Q: How does a binder hold a site that combines a largely nonpolar helix face, exposed strand backbone and a few acidic side chains?

A: It has to cover the nonpolar surface while giving the polar groups partners to replace water. The target here is EthD, an ethyl tert-butyl ether degradation protein from Actinomycetes, and the binder is a nanobody. All structures and outcomes that follow are computed, with each effect drawn from comparing modelled interfaces, and none is measured.

Q: The target sequence is: MTNTLLALYNQPKDPAAFDRHYEETHSELGLAFPGLQSFSGTHPDLGADGSPAPYYFVAILTFDDEDALSAALASPAGEAAVADLANFAGAGVTLLHGPTTVYK

The starting nanobody is: QVQLVESGGGLVQAGGSLRLSCAASGFTSRISFAWWYRQAPGKEREWVAAINAASGNTWYADSVKGRFTISRDNAKNTVYLQMNSLKPEDTAVYYCNVLAYISRRMMEQYWGQGTQVTVSA

Backbone model:
Amino acid sequence: MTNTLLALYNQPKDPAAFDRHYEETHSELGLAFPGLQSFSGTHPDLGADGSPAPYYFVAILTFDDEDALSAALASPAGEAAVADLANFAGAGVTLLHGPTTVYK
Amino acid sequence: QVQLVESGGGLVQAGGSLRLSCAASGFTSRISFAWWYRQAPGKEREWVAAINAASGNTWYADSVKGRFTISRDNAKNTVYLQMNSLKPEDTAVYYCNVLAYISRRMMEQYWGQGTQVTVSA
């Protein structure tokens, strides 16, 4: 069963610096994950009252199964990606993962 | 609720040593990664050391390589920073930051409140 890793990034102090580092460096580290099936990210829209969304950026990575996701996180590529969080995600991040049900 | 408590800061003469500790409490799970950051007055916060608690692999900023050593005691949910050959430019508030398992499939980052390190000439 497809397993998804979500990285939920809190609002950064400097959004331009966050985006620059993510686009120039962190995304390449994510692309190096063994067994990666898809990798996308989104900047959630502002709340209805114009307030910032709960998260600034959400990364979405998919793998064929739980074992592939676990192996990717434990790999040298996964380790390098997590270590790189210090360079841009100082406001914090939540990592979630689990099985994905596909609805038509 | 997860709480991080830093300790070990203080005043030291240049060339001296300090050992910082960061103890995590309120978890039922374990530290996955940890970092030490520092922030000097009027400067941006910067990371100085990182550790993968499972593998023991470490990373250092160039400014502290060979002088600082990050380590952990997984049984105590504690991370350490051994700071040797301290310089006045190491003066800062030091913060620990951990990525911790709060469940089998969820990790979150937590920050300590910081501990002051002052290195006199």
């Amino acid at each position: 069963m497809t397993n998804t890793l979500l990285a939920l990034y809190n609002q950064p102090k400097d959004p331009a610096a966050f985006d620059r580092h993510y686009e120039e460096t962190h995304s390449e580290l994510g692309l190096a994950f063994p067994g990666l099936q898809s990798f996308s990210g989104t900047h959630p829209d502002l709340g209805a009252d114009g307030s910032p969304a709960p998260y600034y950026f959400v990364a979405i990575l998919t793998f064929d199964d739980e074992d592939a996701l676990s192996a990717a996180l434990a790999s040298p590529a996964g380790e390098a990606a997590v270590a790189d969080l210090a360079n841009f995600a100082g406001a914090g991040v939540t990592l979630l993962h689990g099985p994905t049900t596909v609805y038509k | 609720q997860v709480q991080l408590v830093e300790s070990g800061g203080g005043l030291v003469q240049a060339g001296g040593s300090l050992r910082l500790s960061c103890a995590a409490s309120g978890f039922t799970s374990r530290i996955s990664f940890a970092w030490w950051y520092r922030q000097a007055p009027g400067k941006e916060r910067e990371w100085v050391a990182a550790i993968n608690a499972a593998s023991g692999n470490t990373w250092y900023a160039d400014s502290v390589k060979g002088r600082f050593t990050i380590s952990r005691d997984n049984a105590k949910n504690t991370v350490y920073l051994q700071m040797n050959s301290l310089k006045p430019e190491d003066t800062a508030v030091y913060y620990c930051n951990v990525l911790a398992y709060i469940s089998r499939r969820m990790m979150e980052q937590y920050w300590g409140q910081g501990t002051q390190v002052t290195v006199s000439a």

With each chain numbered sequentially, how do they meet?

A: The binder's Phe33, Trp35, Tyr37, Trp47 and Trp59 cover a target helix around Val82, Ala83 and Ala86. Its CDR2 residues Asn52, Ser55 and Asn57 hydrogen-bond to that helix's Glu79. CDR3 pairs with the target strand from Val93 to His97, and its Arg105 forms a salt bridge with the target's Glu66. This is the first working design, against which mutants are compared.

Q: Would F33V+L99W+R104P be predicted to bind better or worse?

A: Much worse. The binder's Phe33, in CDR1, rests on the target's Val82 and Ala83, while Leu99 and Arg104, in CDR3, only graze the target. The mutant has no reliable placement. Lost aromatic surface, added bulk or a backbone-restricting proline could each be responsible.

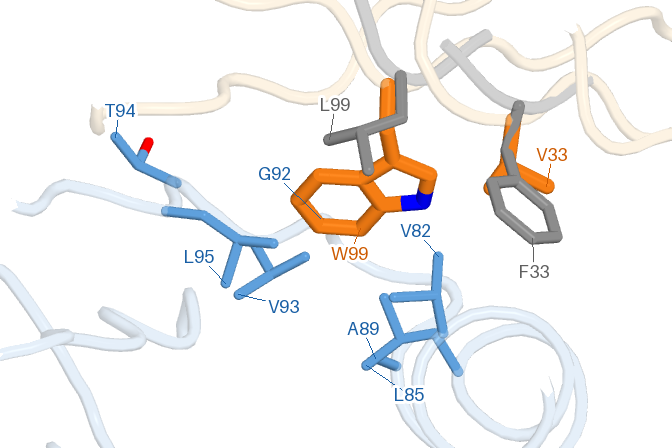
L99W and F33V laid onto the earlier pose near the target's Val82, Val93 and Leu95, with old side chains gray, new ones orange and target residues blue. Only one of the repeated predictions is pictured each time, with dashes for its possible hydrogen bonds; the description keeps to bonds found in a majority of the models.

Q: Is N52H+W59N+R105H a predicted gain, loss or neutral change?

A: A large loss. The binder's Asn52 bonds to Glu79, Trp59 covers Glu79 and Ala83, and Arg105 reaches Glu66 and His97. With helix and strand contacts altered together, the model finds no convincing complex, and no single substitution can be blamed.

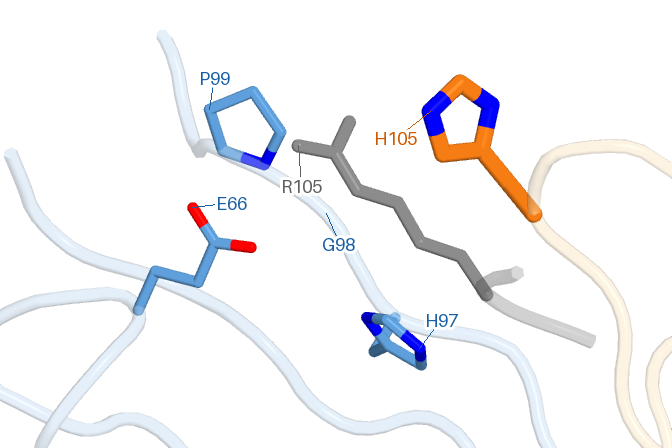
R105H with the target's Glu66 and His97.

Q: Is S55F expected to help or hurt?

A: It hurts badly. The binder's Ser55 hydrogen-bonds to the target's Glu79, and with phenylalanine the docking becomes uncertain. A bulky ring with no hydrogen-bond donor is probably a poor neighbour for that carboxylate.

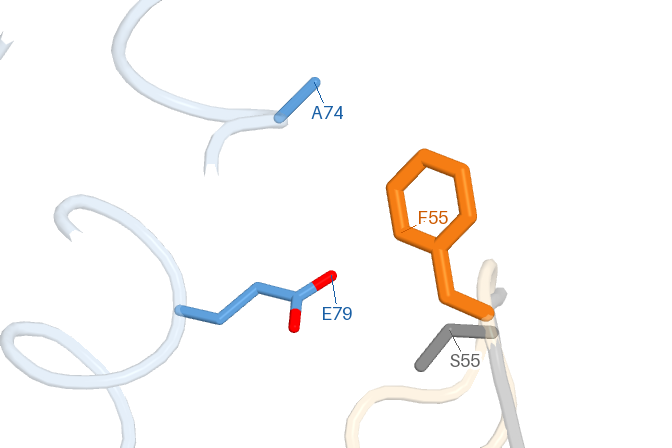
S55F beside the target's Ala74 and Glu79.

Q: Does predicted binding survive W35Y+S55G+L99V intact?

A: No, it weakens sharply. The binder's Trp35 spans Val82 and Ala86, and tyrosine offers a smaller ring. Glycine removes the Ser55 hydroxyl, and valine shortens Leu99. No dependable arrangement emerges to separate these effects.

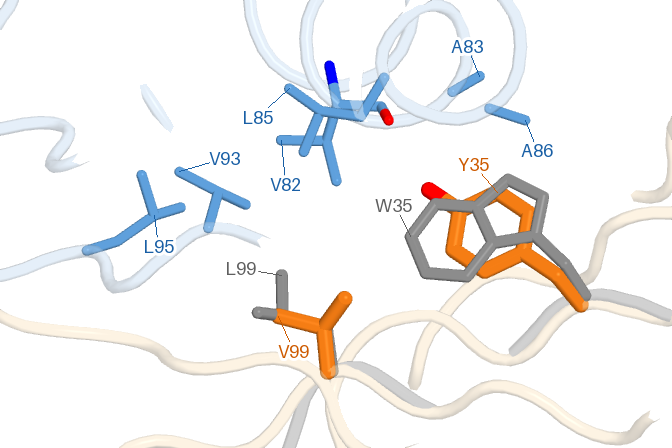
W35Y and L99V laid onto the earlier pose, by the target's Val82, Ala86 and Leu95.

Q: Is F33Y+W35F+L99Y predicted to be worse than the working design?

A: Yes, far worse. The binder's Tyr33 keeps Val82, gives up Ala83 and bonds to the target's Leu73 backbone. Phe35 touches Ala83 in place of Ala86, and Tyr99 settles against Leu85 and Val93. The binder's Tyr101 also gains a hydrogen bond to His97. However, Gln109 loses its backbone pairing with Val93, and Trp111 lets go of Gly90. The new contacts seem not to repay the loosened end of CDR3.

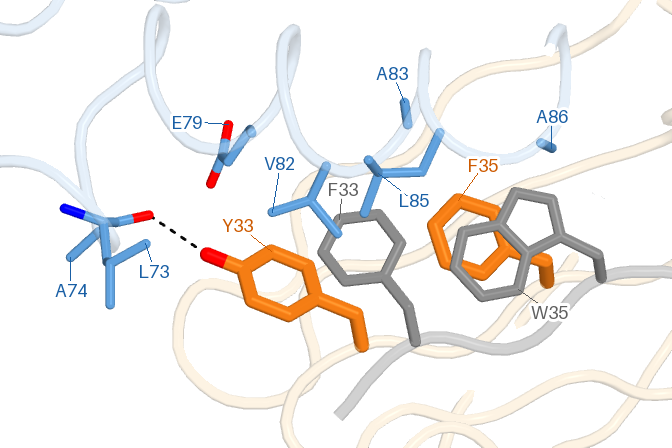
F33Y and W35F with the target's Leu73, Val82, Ala83 and Ala86.

Q: Does S55A+R104G+R105H damage modelled binding?

A: It does, severely, leaving no trustworthy complex. Alanine cannot make the binder's Ser55 bond to Glu79, and CDR3 loses both arginines near the target's Glu66 and His97. Weaker polar pairing at both places is a plausible cause.

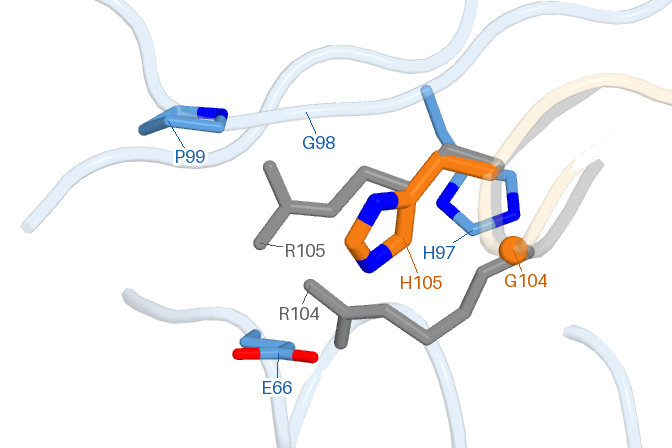
R105H and R104G near the target's Glu66 and His97.

Q: Would L99W alone be expected to bind better or worse?

A: Far worse. The binder's Leu99 only brushes Val82, Val93 and Leu95, yet tryptophan leaves the placement unresolved. Light contact need not mean spare room, and the large ring may crowd the junction of the target's helix and strand.

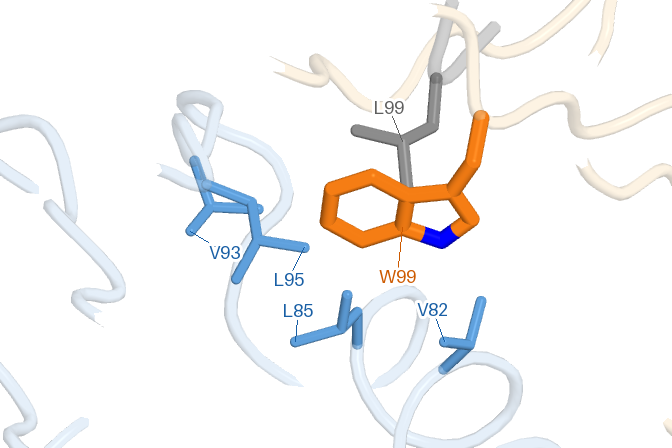
L99W among the target's Val82, Leu85, Val93 and Leu95.

Q: How is A53M+S103T+M107Q labelled in the predictions: gain, loss or neutral?

A: A gain, and all three substitutions enter the working design. The binder's positions 53, in CDR2, and 103, in CDR3, make no lasting target contact before or after. Gln107, like methionine, pairs with the Leu95 backbone and lies against that residue. These contacts do not explain the improvement, and no substitution can take individual credit.

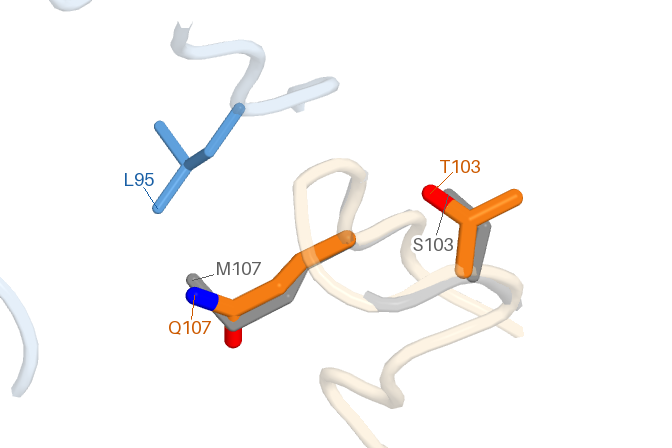
M107Q and S103T with the target's Leu95.

Q: Does W35L+S55K+M106V help or hurt in the model?

A: It hurts greatly, and the docking is uncertain. Leucine removes the binder's indole over Val82 and Ala86, while valine shortens Met106, which lies on Thr94 and Leu96. Lysine at 55 could in principle pair with Glu79, but any such benefit fails to rescue this combination.

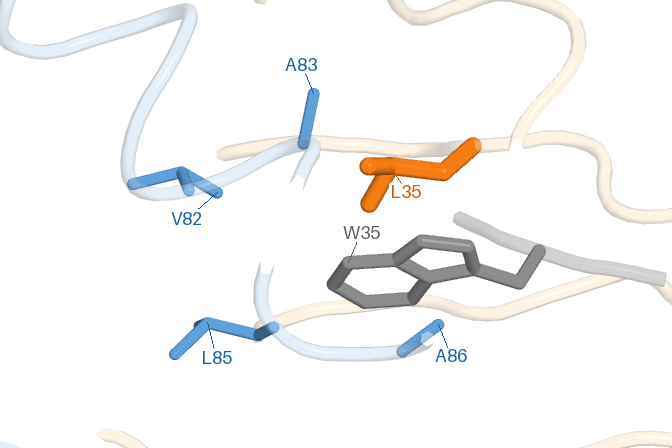
W35L facing the target's Val82, Ala83 and Ala86.

Q: Is binding expected to survive L99Y+R105S+M106E intact?

A: No, it falls steeply, with no credible placement. The binder gains bulk at 99, loses the side chain that reaches Glu66, and swaps Met106 for a charged group beside the target's Leu96. Each is chemically suspect, but none is isolated.

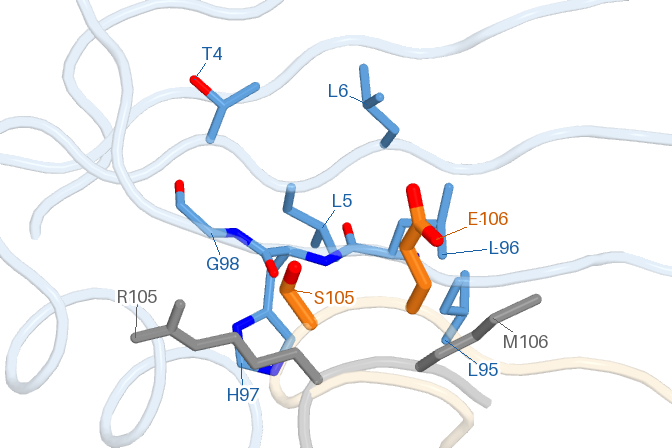
R105S and M106E laid onto the earlier pose, near the target's Leu95, Leu96 and His97.

Q: Is F33V+R104Y+E108L a worse predicted binder?

A: Yes, much worse. The binder's Phe33 now touches Glu79 as well as Val82 and Ala83, a span valine is unlikely to cover. Arg104 skims His97 and Glu108 rests on Thr94, and both lose their charge. The model cannot place the mutant reliably, so the cause stays open.

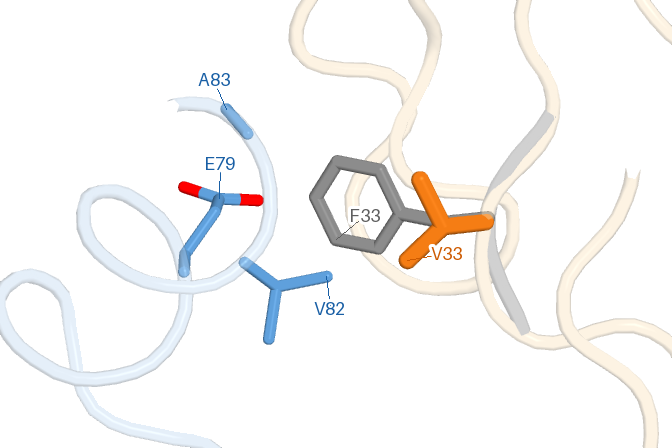
F33V laid onto the earlier pose, opposite the target's Glu79, Val82 and Ala83.

Q: Assess whether R105K damages predicted binding.

A: It does, heavily. Lysine keeps the salt bridge to Glu66, along with the backbone bond and packing at His97. Elsewhere, the binder's framework Trp47 loses its hydrogen bond to the target's Asn87. The local contacts do not explain the drop, but positive charge alone appears insufficient.

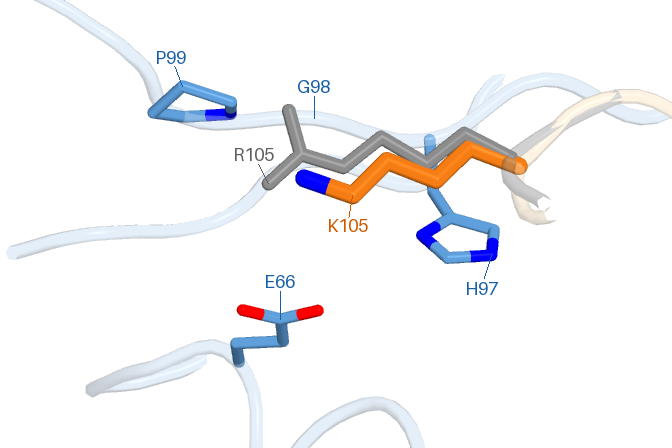
R105K with the target's Glu66 and His97.

Q: Would R105H by itself bind better or worse in the model?

A: Much worse. The binder's His105, shorter and mostly neutral, keeps both kinds of contact with His97 but loses the Glu66 salt bridge. Since lysine keeps that bridge and also fares poorly, arginine's particular shape or hydrogen bonding may matter.

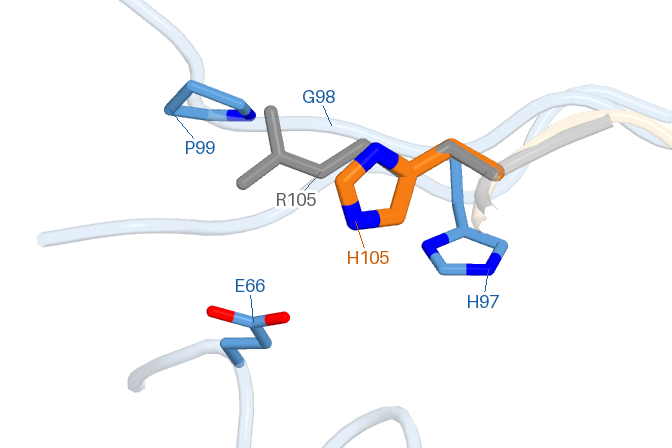
R105H near the target's Glu66, His97 and Gly98.

Q: Is W35L+R105S+Q107M a computed gain, loss or neutral change?

A: A large loss, without a settled complex. Methionine restores the binder's original residue against Leu95, which the starting design accommodates. Suspicion therefore falls more on removing Trp35 from the helix and Arg105 from beside Glu66 and His97.

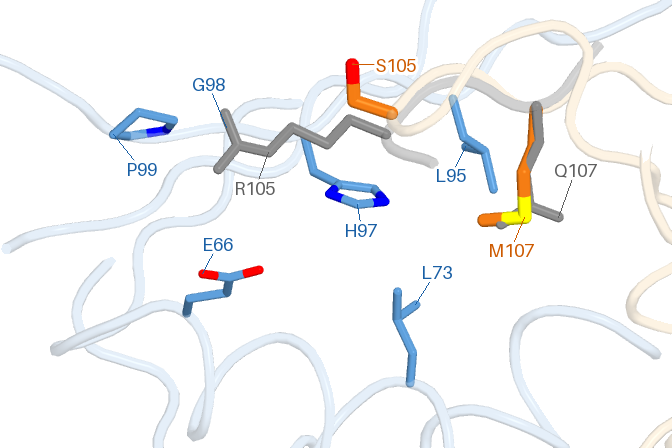
R105S and Q107M with the target's Glu66, Leu95 and His97.

Q: Is N52S predicted to help or hurt?

A: It helps, and Ser52 joins the working design. The binder's Asn52 both presses against Glu79 and hydrogen-bonds to it, whereas serine keeps just the bond. A smaller donor may fit more comfortably around the carboxylate.

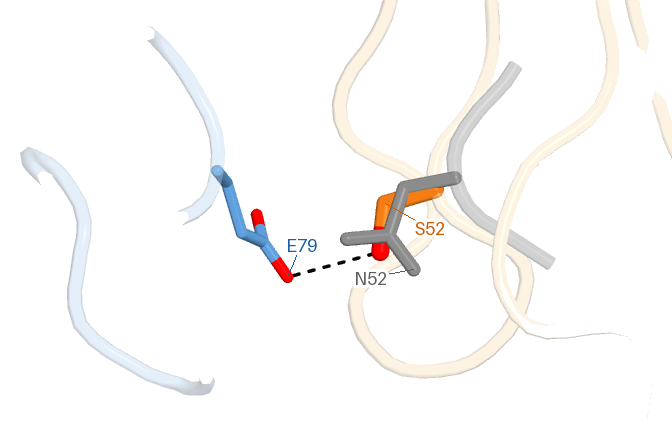
N52S beside the target's Glu79.

Q: Does modelled binding survive L99R intact?

A: No, it weakens greatly and the placement becomes unreliable. The binder's Leu99 lightly touches the target's nonpolar Val82 and Leu95. Arginine brings charge and, like tryptophan, extra size, so limited room could account for both results.

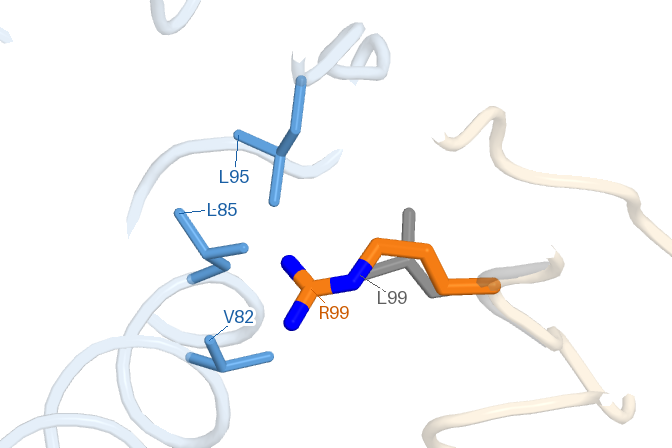
L99R laid onto the earlier pose, near the target's Val82, Leu85 and Leu95.

Q: Is N57G+W59H+R105N expected to be worse than the working design?

A: Yes, far worse. The binder's Gly57 loses asparagine's bond to Glu79, and Ser52 now touches that glutamate without bonding. His59 adds a bond to it and keeps Ala83, but no longer covers Glu79 as tryptophan does. Asn105 retains the His97 contacts, and Arg105 in this working design has no Glu66 bridge to lose. Disruption around Glu79 plausibly contributes, though the substitution at 105 may also cost.

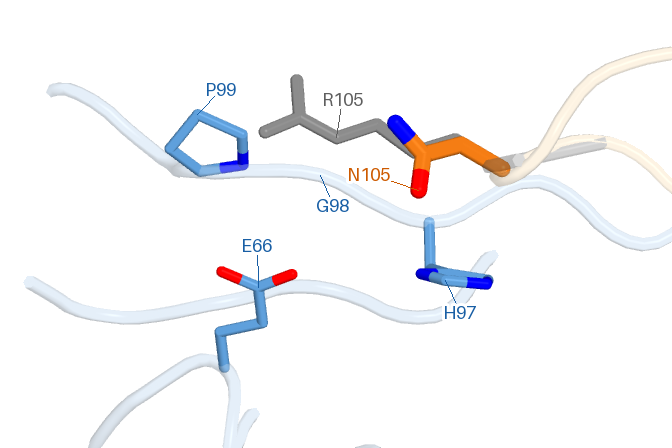
R105N with the target's Glu66 and His97.

Q: Does F33K damage predicted binding?

A: It does, badly, and no clear binding arrangement remains. The binder's Phe33 covers Glu79, Val82 and Ala83. Lysine might attract the glutamate, but it probably cannot replace a flat ring on this mostly nonpolar patch.

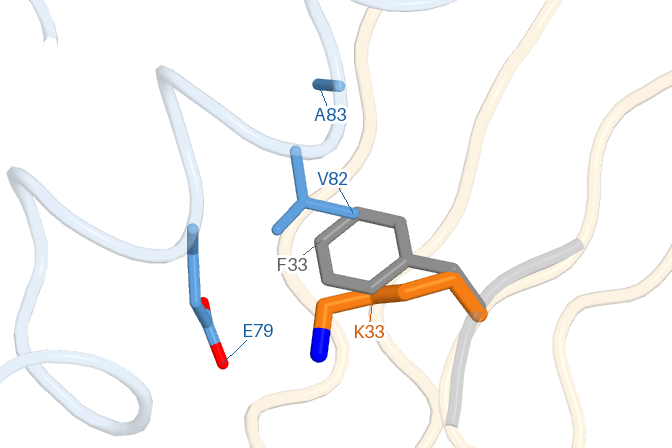
F33K laid onto the earlier pose, facing the target's Glu79, Val82 and Ala83.

Q: Which design is best overall?

A: The one carrying N52S+A53M+S103T+M107Q, which has a confidently modelled interface and is predicted to bind far better than the start. Its sequence is: QVQLVESGGGLVQAGGSLRLSCAASGFTSRISFAWWYRQAPGKEREWVAAISMASGNTWYADSVKGRFTISRDNAKNTVYLQMNSLKPEDTAVYYCNVLAYITRRMQEQYWGQGTQVTVSA

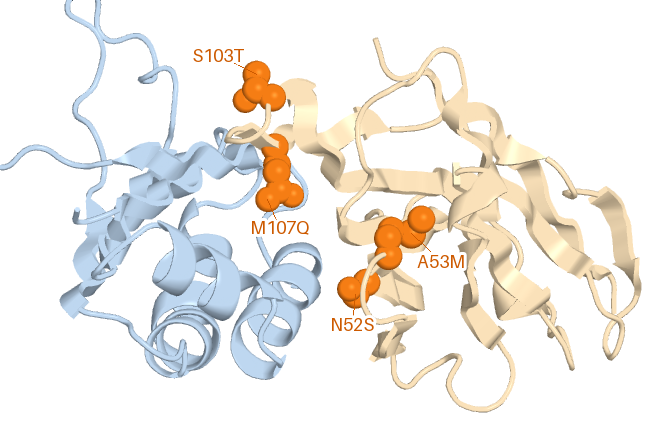
The final complex, with the target pale blue, the binder pale orange and the side chains that differ from the start as orange spheres.

Q: What does this target want from a binder?

A: The predictions favor aromatic cover for the target's Val82, Ala83 and Ala86, supplied by the binder's Phe33, Trp35, Tyr37, Trp47 and Trp59, with Trp35 also bonding to the Ala83 backbone and Trp47 to Asn87. Around Glu79 they favor compact hydrogen-bond donors: Ser52, Ser55 and Asn57.

Along the strand, they favor CDR3 backbone bonds from Arg105 to His97 and from Gln107 to Leu95, with Met106 over Thr94 and Leu96, and Gln109 bonding to Val93. Arginine is preferred at 105 even though Arg104 supplies the Glu66 salt bridge in the final model.

Single substitutions argue against lysine at 33, a bulky ring at 55, large or charged replacements for Leu99, and lysine or histidine at 105. Shrinking Trp35 or Trp59 also looks unfavorable, although that evidence comes only from combined substitutions.